How do you grip a surface where charges of both signs sit right beside small hydrophobic patches? The site in question, on a Roadblock/LAMTOR2 domain-containing protein from Actinomycetes, is mostly helical, and it mixes arginines, a lysine and several acidic residues with alanines, valines and a proline. An antibody that covers it pushes water away from those charges and has to offer something in return.

The target sequence: MDKEAVLKELTALRADVPGVTETATASVDGMLLVADTDEARPDVLAALAATTLGLGKSTGHETGMGELREVVVRCAGGHIVVYAVGKKALMVVLGDEGLDVARLHVRSRTTVQNLADLVEP

The starting antibody Fv, with its heavy and light variable domains: VH: QVQLVQSGAEVKKPGASVKVSCKGSGYTFTDQAIHWVRQAPGQRLEWIGEILPLDSKTYYNQKFKGRVTLTVDISASTAYMELSSLRSEDTAVYYCARENFDTPITSSLDVWGQGTLVTVSS VL: DVVMTQSPLSLPVTPGEPASISCRSSQSRLPGGAIIFVNWYLQKPGQSPQLLIYGNSYRASGVPDRFSGSGSGTDFTLKISRVEAEDVGVYYCMQRSPTSSTFGQGTKVEIK

A model of the two together, with the target as the first chain:
Amino acid sequence: MDKEAVLKELTALRADVPGVTETATASVDGMLLVADTDEARPDVLAALAATTLGLGKSTGHETGMGELREVVVRCAGGHIVVYAVGKKALMVVLGDEGLDVARLHVRSRTTVQNLADLVEP
Amino acid sequence: QVQLVQSGAEVKKPGASVKVSCKGSGYTFTDQAIHWVRQAPGQRLEWIGEILPLDSKTYYNQKFKGRVTLTVDISASTAYMELSSLRSEDTAVYYCARENFDTPITSSLDVWGQGTLVTVSS
Amino acid sequence: DVVMTQSPLSLPVTPGEPASISCRSSQSRLPGGAIIFVNWYLQKPGQSPQLLIYGNSYRASGVPDRFSGSGSGTDFTLKISRVEAEDVGVYYCMQRSPTSSTFGQGTKVEIK
Repeated sequence: MDKEAVLKELTALRADVPGVTETATASVDGMLLVADTDEARPDVLAALAATTLGLGKSTGHETGMGELREVVVRCAGGHIVVYAVGKKALMVVLGDEGLDVARLHVRSRTTVQNLADLVEP
Repeated sequence: QVQLVQSGAEVKKPGASVKVSCKGSGYTFTDQAIHWVRQAPGQRLEWIGEILPLDSKTYYNQKFKGRVTLTVDISASTAYMELSSLRSEDTAVYYCARENFDTPITSSLDVWGQGTLVTVSS
Repeated sequence: DVVMTQSPLSLPVTPGEPASISCRSSQSRLPGGAIIFVNWYLQKPGQSPQLLIYGNSYRASGVPDRFSGSGSGTDFTLKISRVEAEDVGVYYCMQRSPTSSTFGQGTKVEIK
């Protein structure tokens, strides 16, 4: 896995989307791959994001809604958004209260696609 | 072919308003953002603001906040910039530009309109 | 606001020779901690700007490989390895920010 290329995708997403504060990629098993974080503990974030994604996938399956695209967790202090990246990875995005969710939606399509190509051996 | 086509030149008096249109074609209008940039005669490019057609979310250069309004008409694939309380220093060529989110790594202003000359004279 | 400062402001060149344009940002990060990425534009006389380089170093589609970009932090550079007559115009660096995207002053490149 080209970790420098993954980091470039993460840092570019953060630069392109207002309100994104931290980003990381991890395996669906909760193992950190690459982090562009400041205050978050990236190994803890990876584990929590993997659990969140797993619950999202199970909910989508049980309700017949098909493949999970993302999980959005809205908190008083900001947002946590988790994307499925290929079959075995994820991207987690932390945003502040002002996160531009719509812009994140449109911009992240390319990021998720590029990350899937980079992280899948 | 991706294209942005702007409305024609305008002559205005101080205190009036102007509304410039920018029609996009050759791409999905709601997938990308539209930026507005102006250039006074002999001066640098100056960013005015941006709008995402998907939800009409806007960001403005603070210099223009309160005088500029960006809008879109999705059904017409058209963005609009309205600048009010015009002054002689607002005389400029006004450009729209598409921010393309699908380029590798970072987004960029990859397609520009032909420009619209707005002249403000007493 | 992030101020982008270009150097030089005027650059007379001889065709076939290299040219280099510098762009400096007043700070290394945007509000919210994002790093700065710079795009470069060429505005030929009487034309709209056209994208040359984005993300500091990536050539836009159709841009000749004599154009290259580099830099990080606060210092960014556009290089033309061998200037051609069609390269005349004003070159602008730009950084994007939701509150104050800004352009440099421009560098006028002309044949001497």

Residues are numbered sequentially along each chain. Antibody residues are marked heavy or light, and the others belong to the target. All structures and outcomes here come from a predictive model, so real binding may differ.

At the start, heavy Glu50 and heavy Glu99 form salt bridges with the target's Arg103, while heavy Leu52 and heavy Phe101 lie against it. Heavy CDR3 also reaches the helix carrying Lys8 through Asp16, which it shares with light CDR1. Each mutant is built on, and compared with, the best design so far, called the baseline.

What happens if we change heavy leucine 52 to methionine, heavy threonine 103 to asparagine and light glycine 33 to tyrosine? The mutant scores far below the baseline. The methionine keeps Arg103 and trades Ala102 for Val106, while the asparagine only grazes Thr110, as the threonine does. The tyrosine rests on Arg14, which the glycine hardly reaches.

Elsewhere, light Ala34 loses Arg14, light Phe37 loses Thr11, and heavy Asp102 gives up its hydrogen bond to Thr110. A bulky ring may be nudging light CDR1 out of place, though the blame can't be divided among the three mutations.

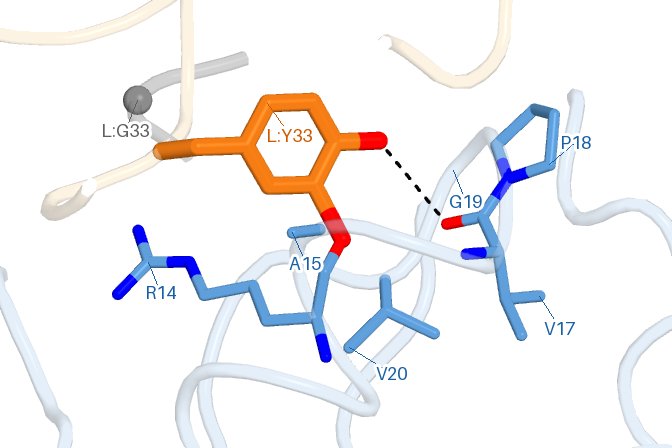
Light glycine 33 to tyrosine, with the old side chain in gray, the new one in orange and target residues including Arg14, Ala15 and Pro18 in blue. Each close-up shows one of several predicted models, with close polar atoms joined by dashes; the discussion ignores those that don't recur across predictions.

How about heavy glutamate 50 to lysine, heavy leucine 52 to phenylalanine and heavy phenylalanine 101 to alanine? This one is predicted to bind much worse, and the model can't place it reliably on the target. All three original residues touch Arg103. Lysine puts a positive charge where that arginine had a negative partner, and alanine removes a ring spanning Arg103, Val106 and Arg107. Either could plausibly hurt, but neither is tested alone.

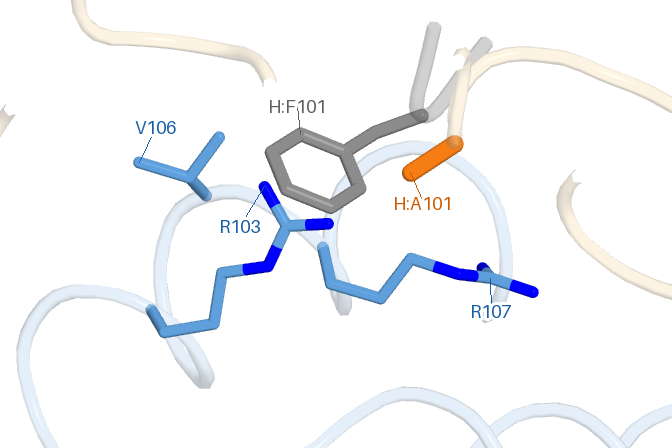
Heavy phenylalanine 101 to alanine, with the target's Arg103, Val106 and Arg107.

What if we combine heavy aspartate 31 to glutamate, heavy leucine 52 to asparagine and heavy tyrosine 59 to asparagine? By the model, the result is far less likely to bind. There is no trustworthy bound structure, so only the old contacts offer clues. Heavy Asp31 is peripheral, skimming Val106 and Arg109. The leucine, however, covers Ala102 and Arg103, and the tyrosine lies on Pro18 while hydrogen bonding to Asp100. Small, polar asparagines are probably poor substitutes for that nonpolar surface.

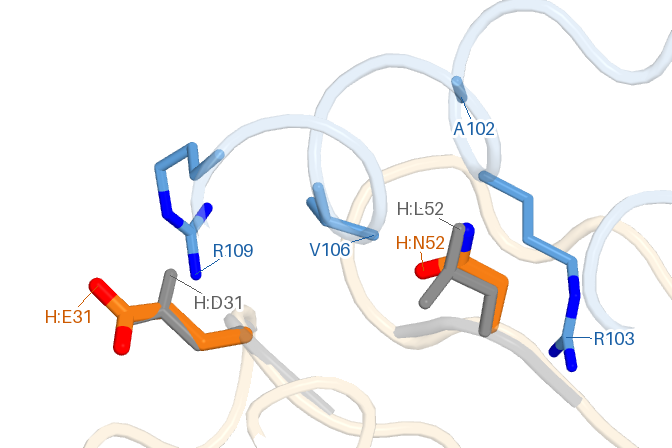
Heavy leucine 52 to asparagine and heavy aspartate 31 to glutamate, laid onto the earlier design's pose beside Ala102, Arg103, Val106 and Arg109.

Does light alanine 34 to serine make a difference? It scores about level with the baseline, so the alanine stays. Both side chains nestle against Arg14 and Ala15. There seems to be room for the added hydroxyl, but it picks up no hydrogen bond to the target.

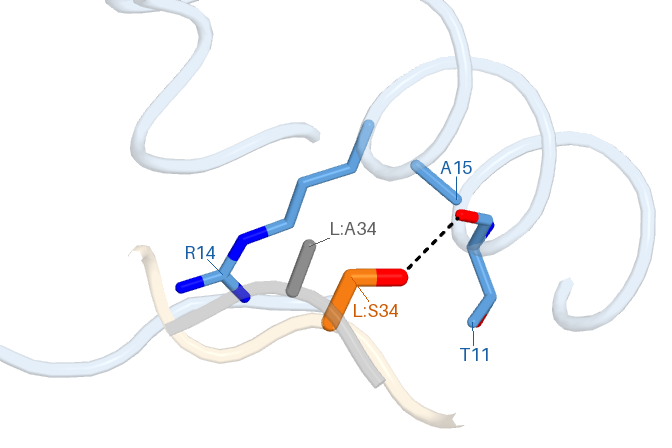
Light alanine 34 to serine, with the target's Thr11, Arg14 and Ala15.

And heavy threonine 106 to lysine? This mutant is predicted to bind better and becomes the baseline. The threonine touches Ala12. Lysine keeps that contact and extends to Asp16, forming a salt bridge, while neighboring heavy Ile105 gains contact with Glu9. Lysine's shape likely suits the spot: its hydrocarbon stem can lie over the alanine while its charged tip meets the carboxylate.

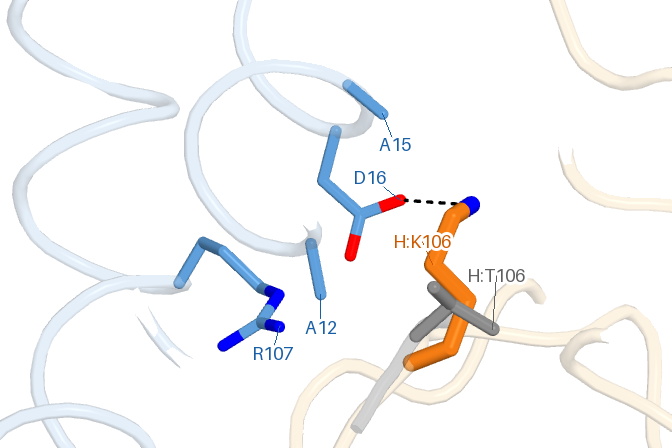
Heavy threonine 106 to lysine, with the target's Ala12, Ala15, Asp16 and Arg107.

What comes of heavy tyrosine 59 to lysine, heavy isoleucine 105 to valine and light isoleucine 35 to leucine? The combination falls far below the baseline, and its position on the target is uncertain. Before the change, heavy Ile105 lies against Lys8 and Glu9 with a backbone hydrogen bond to Arg107, and light Ile35 touches Thr11. Those two swaps are chemically mild, so suspicion falls on losing the tyrosine's hold on Pro18 and Asp100. That remains a guess, since even mild swaps can upset a close fit.

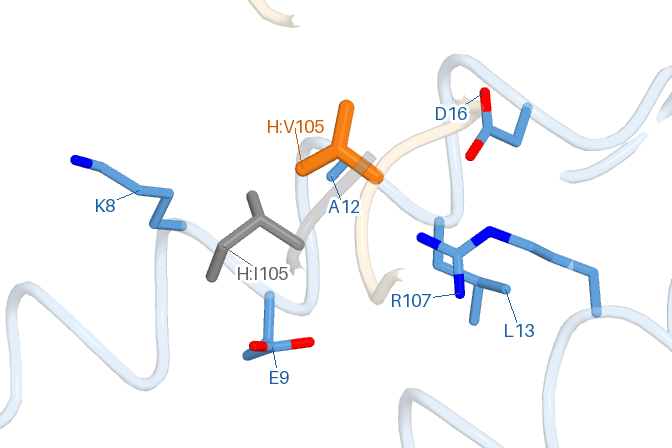
Heavy isoleucine 105 to valine, laid onto the earlier design's pose near Lys8, Glu9, Ala12 and Arg107.

What does light alanine 34 to glycine do? It makes binding less likely, by the model, and is dropped. Alanine's methyl group sits against Arg14 and Ala15, whereas glycine keeps only a faint touch on Arg14. The lost packing is the simplest explanation, and a more flexible loop may add to the cost.

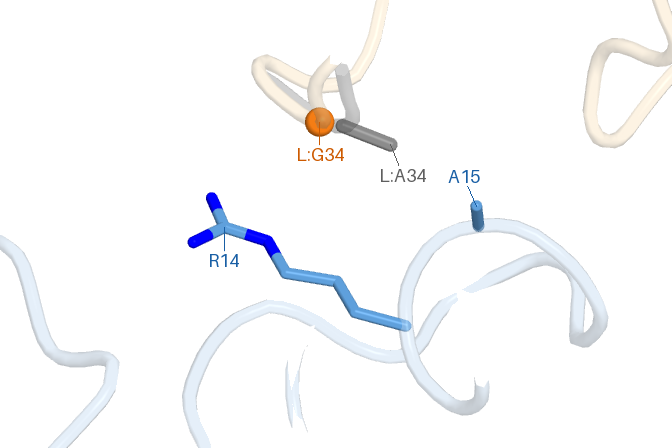
Light alanine 34 to glycine, with the target's Arg14 and Ala15.

How does heavy lysine 106 to phenylalanine fare? It is predicted to bind far worse, so the lysine stays. The ring still meets Ala12, but the contact and salt bridge with Asp16 vanish, and light Phe37 comes away from Thr11 and Ala12. The original threonine lacks that salt bridge too, so charge may be only part of the story. A rigid ring could also be crowding the place where both antibody chains meet this helix.

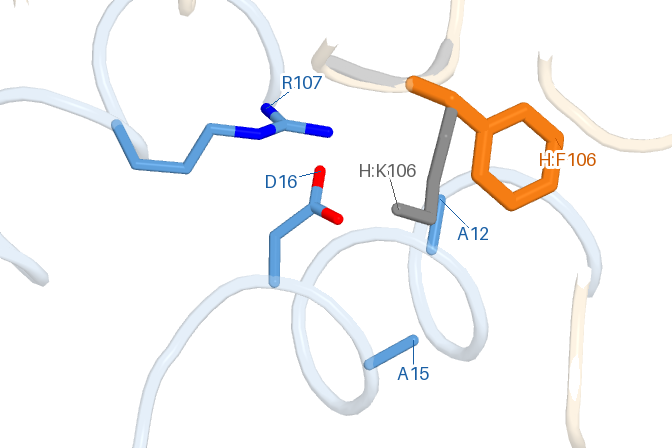
Heavy lysine 106 to phenylalanine, with the target's Ala12, Ala15, Asp16 and Arg107.

What about heavy isoleucine 105 to threonine? The mutant scores above the baseline and replaces it. Threonine preserves the contacts with Lys8 and Glu9 and the backbone hydrogen bond to Arg107, and it adds a hydrogen bond to Glu9. Both side chains branch close to the backbone, but only threonine offers a polar partner to the carboxylate, which probably explains the gain.

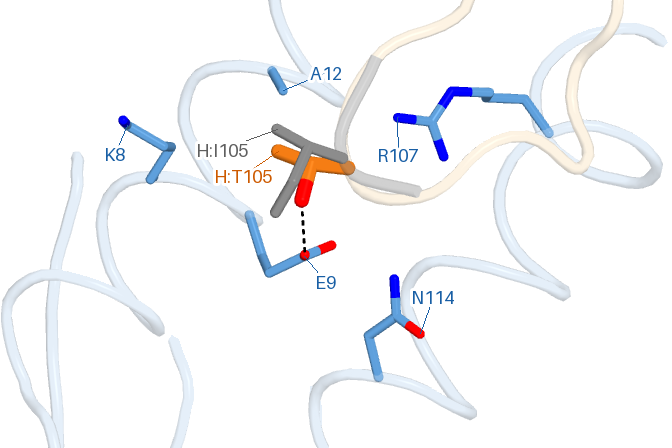
Heavy isoleucine 105 to threonine, with the target's Lys8, Glu9, Ala12, Arg107 and Asn114.

Suppose we change heavy leucine 54 to threonine, heavy lysine 57 to serine and light alanine 34 to tyrosine? The model rates this mutant much less likely to bind and finds no convincing way to seat it. The two original heavy residues are at the fringe, with the leucine brushing Ala102, His105 and Val106 and the lysine just reaching Asp100. Light Ala34 sits directly against Arg14 and Ala15, so a tyrosine there may simply be too big, though its effect isn't isolated.

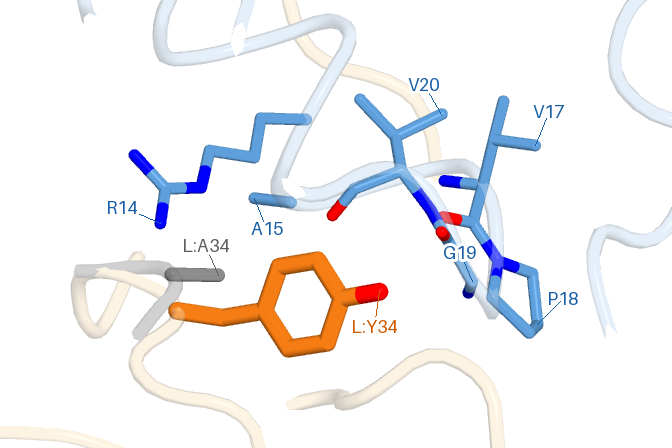
Light alanine 34 to tyrosine, laid onto the earlier design's pose near Arg14, Ala15, Val17 and Pro18.

How does light alanine 34 to glycine behave now that the baseline carries heavy Thr105? Again it is predicted to bind worse. Contact with Ala15 disappears and that with Arg14 dwindles, just as before. The same result on two backgrounds supports the idea that this single methyl group matters.

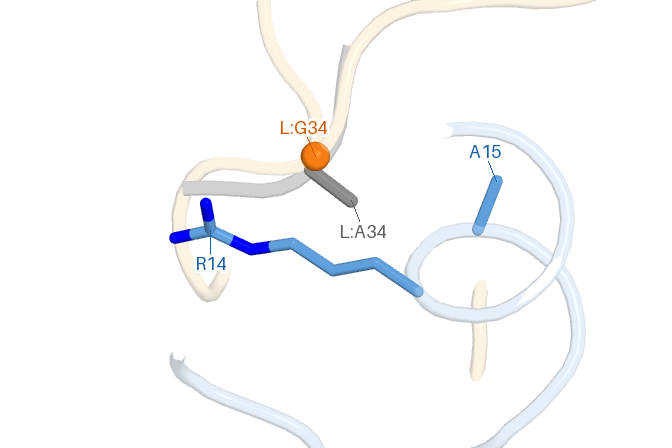
Light alanine 34 to glycine, shown beside Arg14 and Ala15 of the target.

What is the effect of light phenylalanine 37 to tyrosine? The prediction is essentially unchanged, and the phenylalanine is kept. Either ring covers Ala12 and Ala15, but tyrosine replaces the packing against Thr11 with a hydrogen bond. A hydroxyl gives up bonds to water when it enters an interface, so this new bond may only break even.

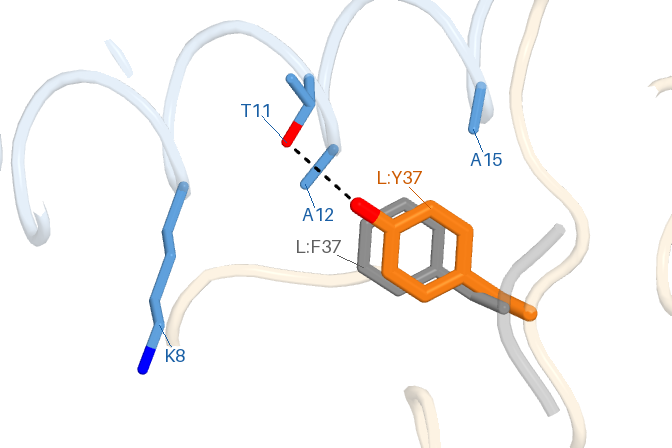
Light phenylalanine 37 to tyrosine, with the target's Lys8, Thr11, Ala12 and Ala15.

And light serine 57 to threonine, over in light CDR2? It scores about the same, leaving the baseline as it is. Both residues make only glancing contact with Lys8, so the extra methyl group appears to have little to act on.

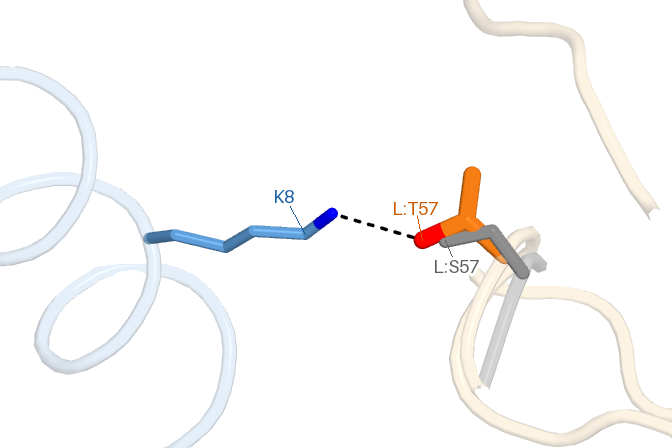
Light serine 57 to threonine, with the target's Lys8.

What happens with heavy leucine 52 to phenylalanine, heavy glutamate 99 to glutamine and light arginine 96 to leucine? This mutant is more likely to bind, by the model, and all three mutations enter the baseline. The phenylalanine covers Ala102, Arg103 and Val106, as the leucine does by this stage, while heavy Phe101 loses touch with Val106.

The other two mutations remove charges. Heavy Glu99 pairs with Arg103 but also sits near the negative Asp16, and light Arg96 sits near the positive Arg103. Their replacements make little contact: the glutamine brushes Asp16 and Arg103, and the leucine brushes Ala15. Relief from repulsion may outweigh the lost salt bridge, or the larger ring may fit better, but no single mutation can claim the credit. The result does suggest that heavy Phe52 was not the main problem in the earlier mutant that carried it.

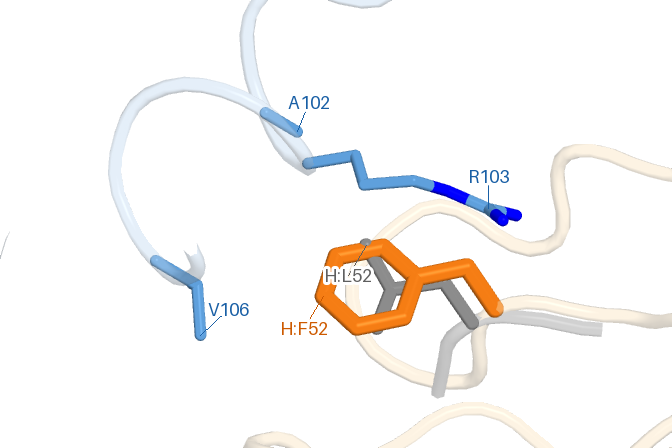
Heavy leucine 52 to phenylalanine, with the target's Ala102, Arg103 and Val106.

What about heavy glutamate 50 to tyrosine? It scores below the baseline and is not kept. The tyrosine lies against Arg103 and hydrogen bonds to it, but the salt bridge is gone. Heavy Asp31 gains contact with Val106, while heavy Tyr59 loses its hydrogen bond to Asp100 and light Pro98 parts from Asp16. With heavy position 99 now neutral, Arg103 may depend especially on this glutamate to balance its charge.

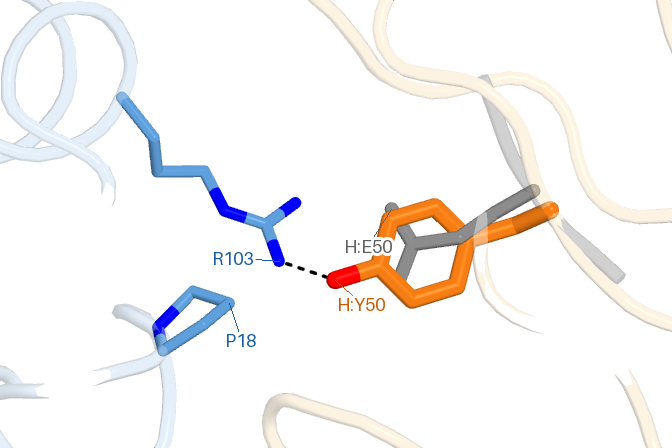
Heavy glutamate 50 to tyrosine, with the target's Pro18 and Arg103.

The best design therefore carries five mutations: heavy leucine 52 to phenylalanine, heavy glutamate 99 to glutamine, heavy isoleucine 105 to threonine, heavy threonine 106 to lysine and light arginine 96 to leucine. It is predicted to bind far better than the starting antibody, and the model is confident about its interface.

Its sequence: VH: QVQLVQSGAEVKKPGASVKVSCKGSGYTFTDQAIHWVRQAPGQRLEWIGEIFPLDSKTYYNQKFKGRVTLTVDISASTAYMELSSLRSEDTAVYYCARQNFDTPTKSSLDVWGQGTLVTVSS VL: DVVMTQSPLSLPVTPGEPASISCRSSQSRLPGGAIIFVNWYLQKPGQSPQLLIYGNSYRASGVPDRFSGSGSGTDFTLKISRVEAEDVGVYYCMQLSPTSSTFGQGTKVEIK

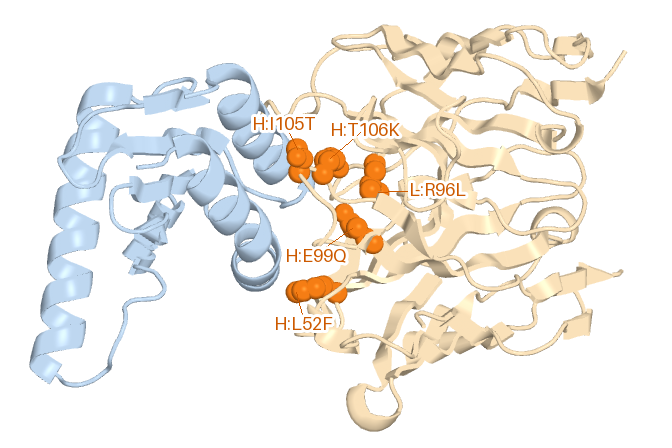
The whole final complex, with the target in pale blue, the antibody in pale orange and the side chains that differ from the start as orange spheres.

So what does this target want? The predictions favor well-placed partners for its charges: a glutamate at heavy 50 for Arg103, a lysine at heavy 106 for Asp16, and a threonine at heavy 105 to hydrogen bond with Glu9. Single mutations support each of these. They also favor a small side chain, alanine or serine, at light 34 against Arg14 and Ala15, and accept either phenylalanine or tyrosine at light 37 over Ala12 and Ala15.

The evidence is less direct where mutations come in groups. The favored design has aromatic rings at heavy 52 and heavy 101 flanking Arg103, a tyrosine at heavy 59 spanning Pro18 and Asp100, and neutral residues at heavy 99 and light 96, where charges would sit near like charges on the target.

By the model, the things to avoid are giving up the charge at heavy 50 or heavy 106, cutting light 34 down to glycine and, more tentatively, putting large rings at light 33 or light 34 or stripping them from heavy 59 or heavy 101.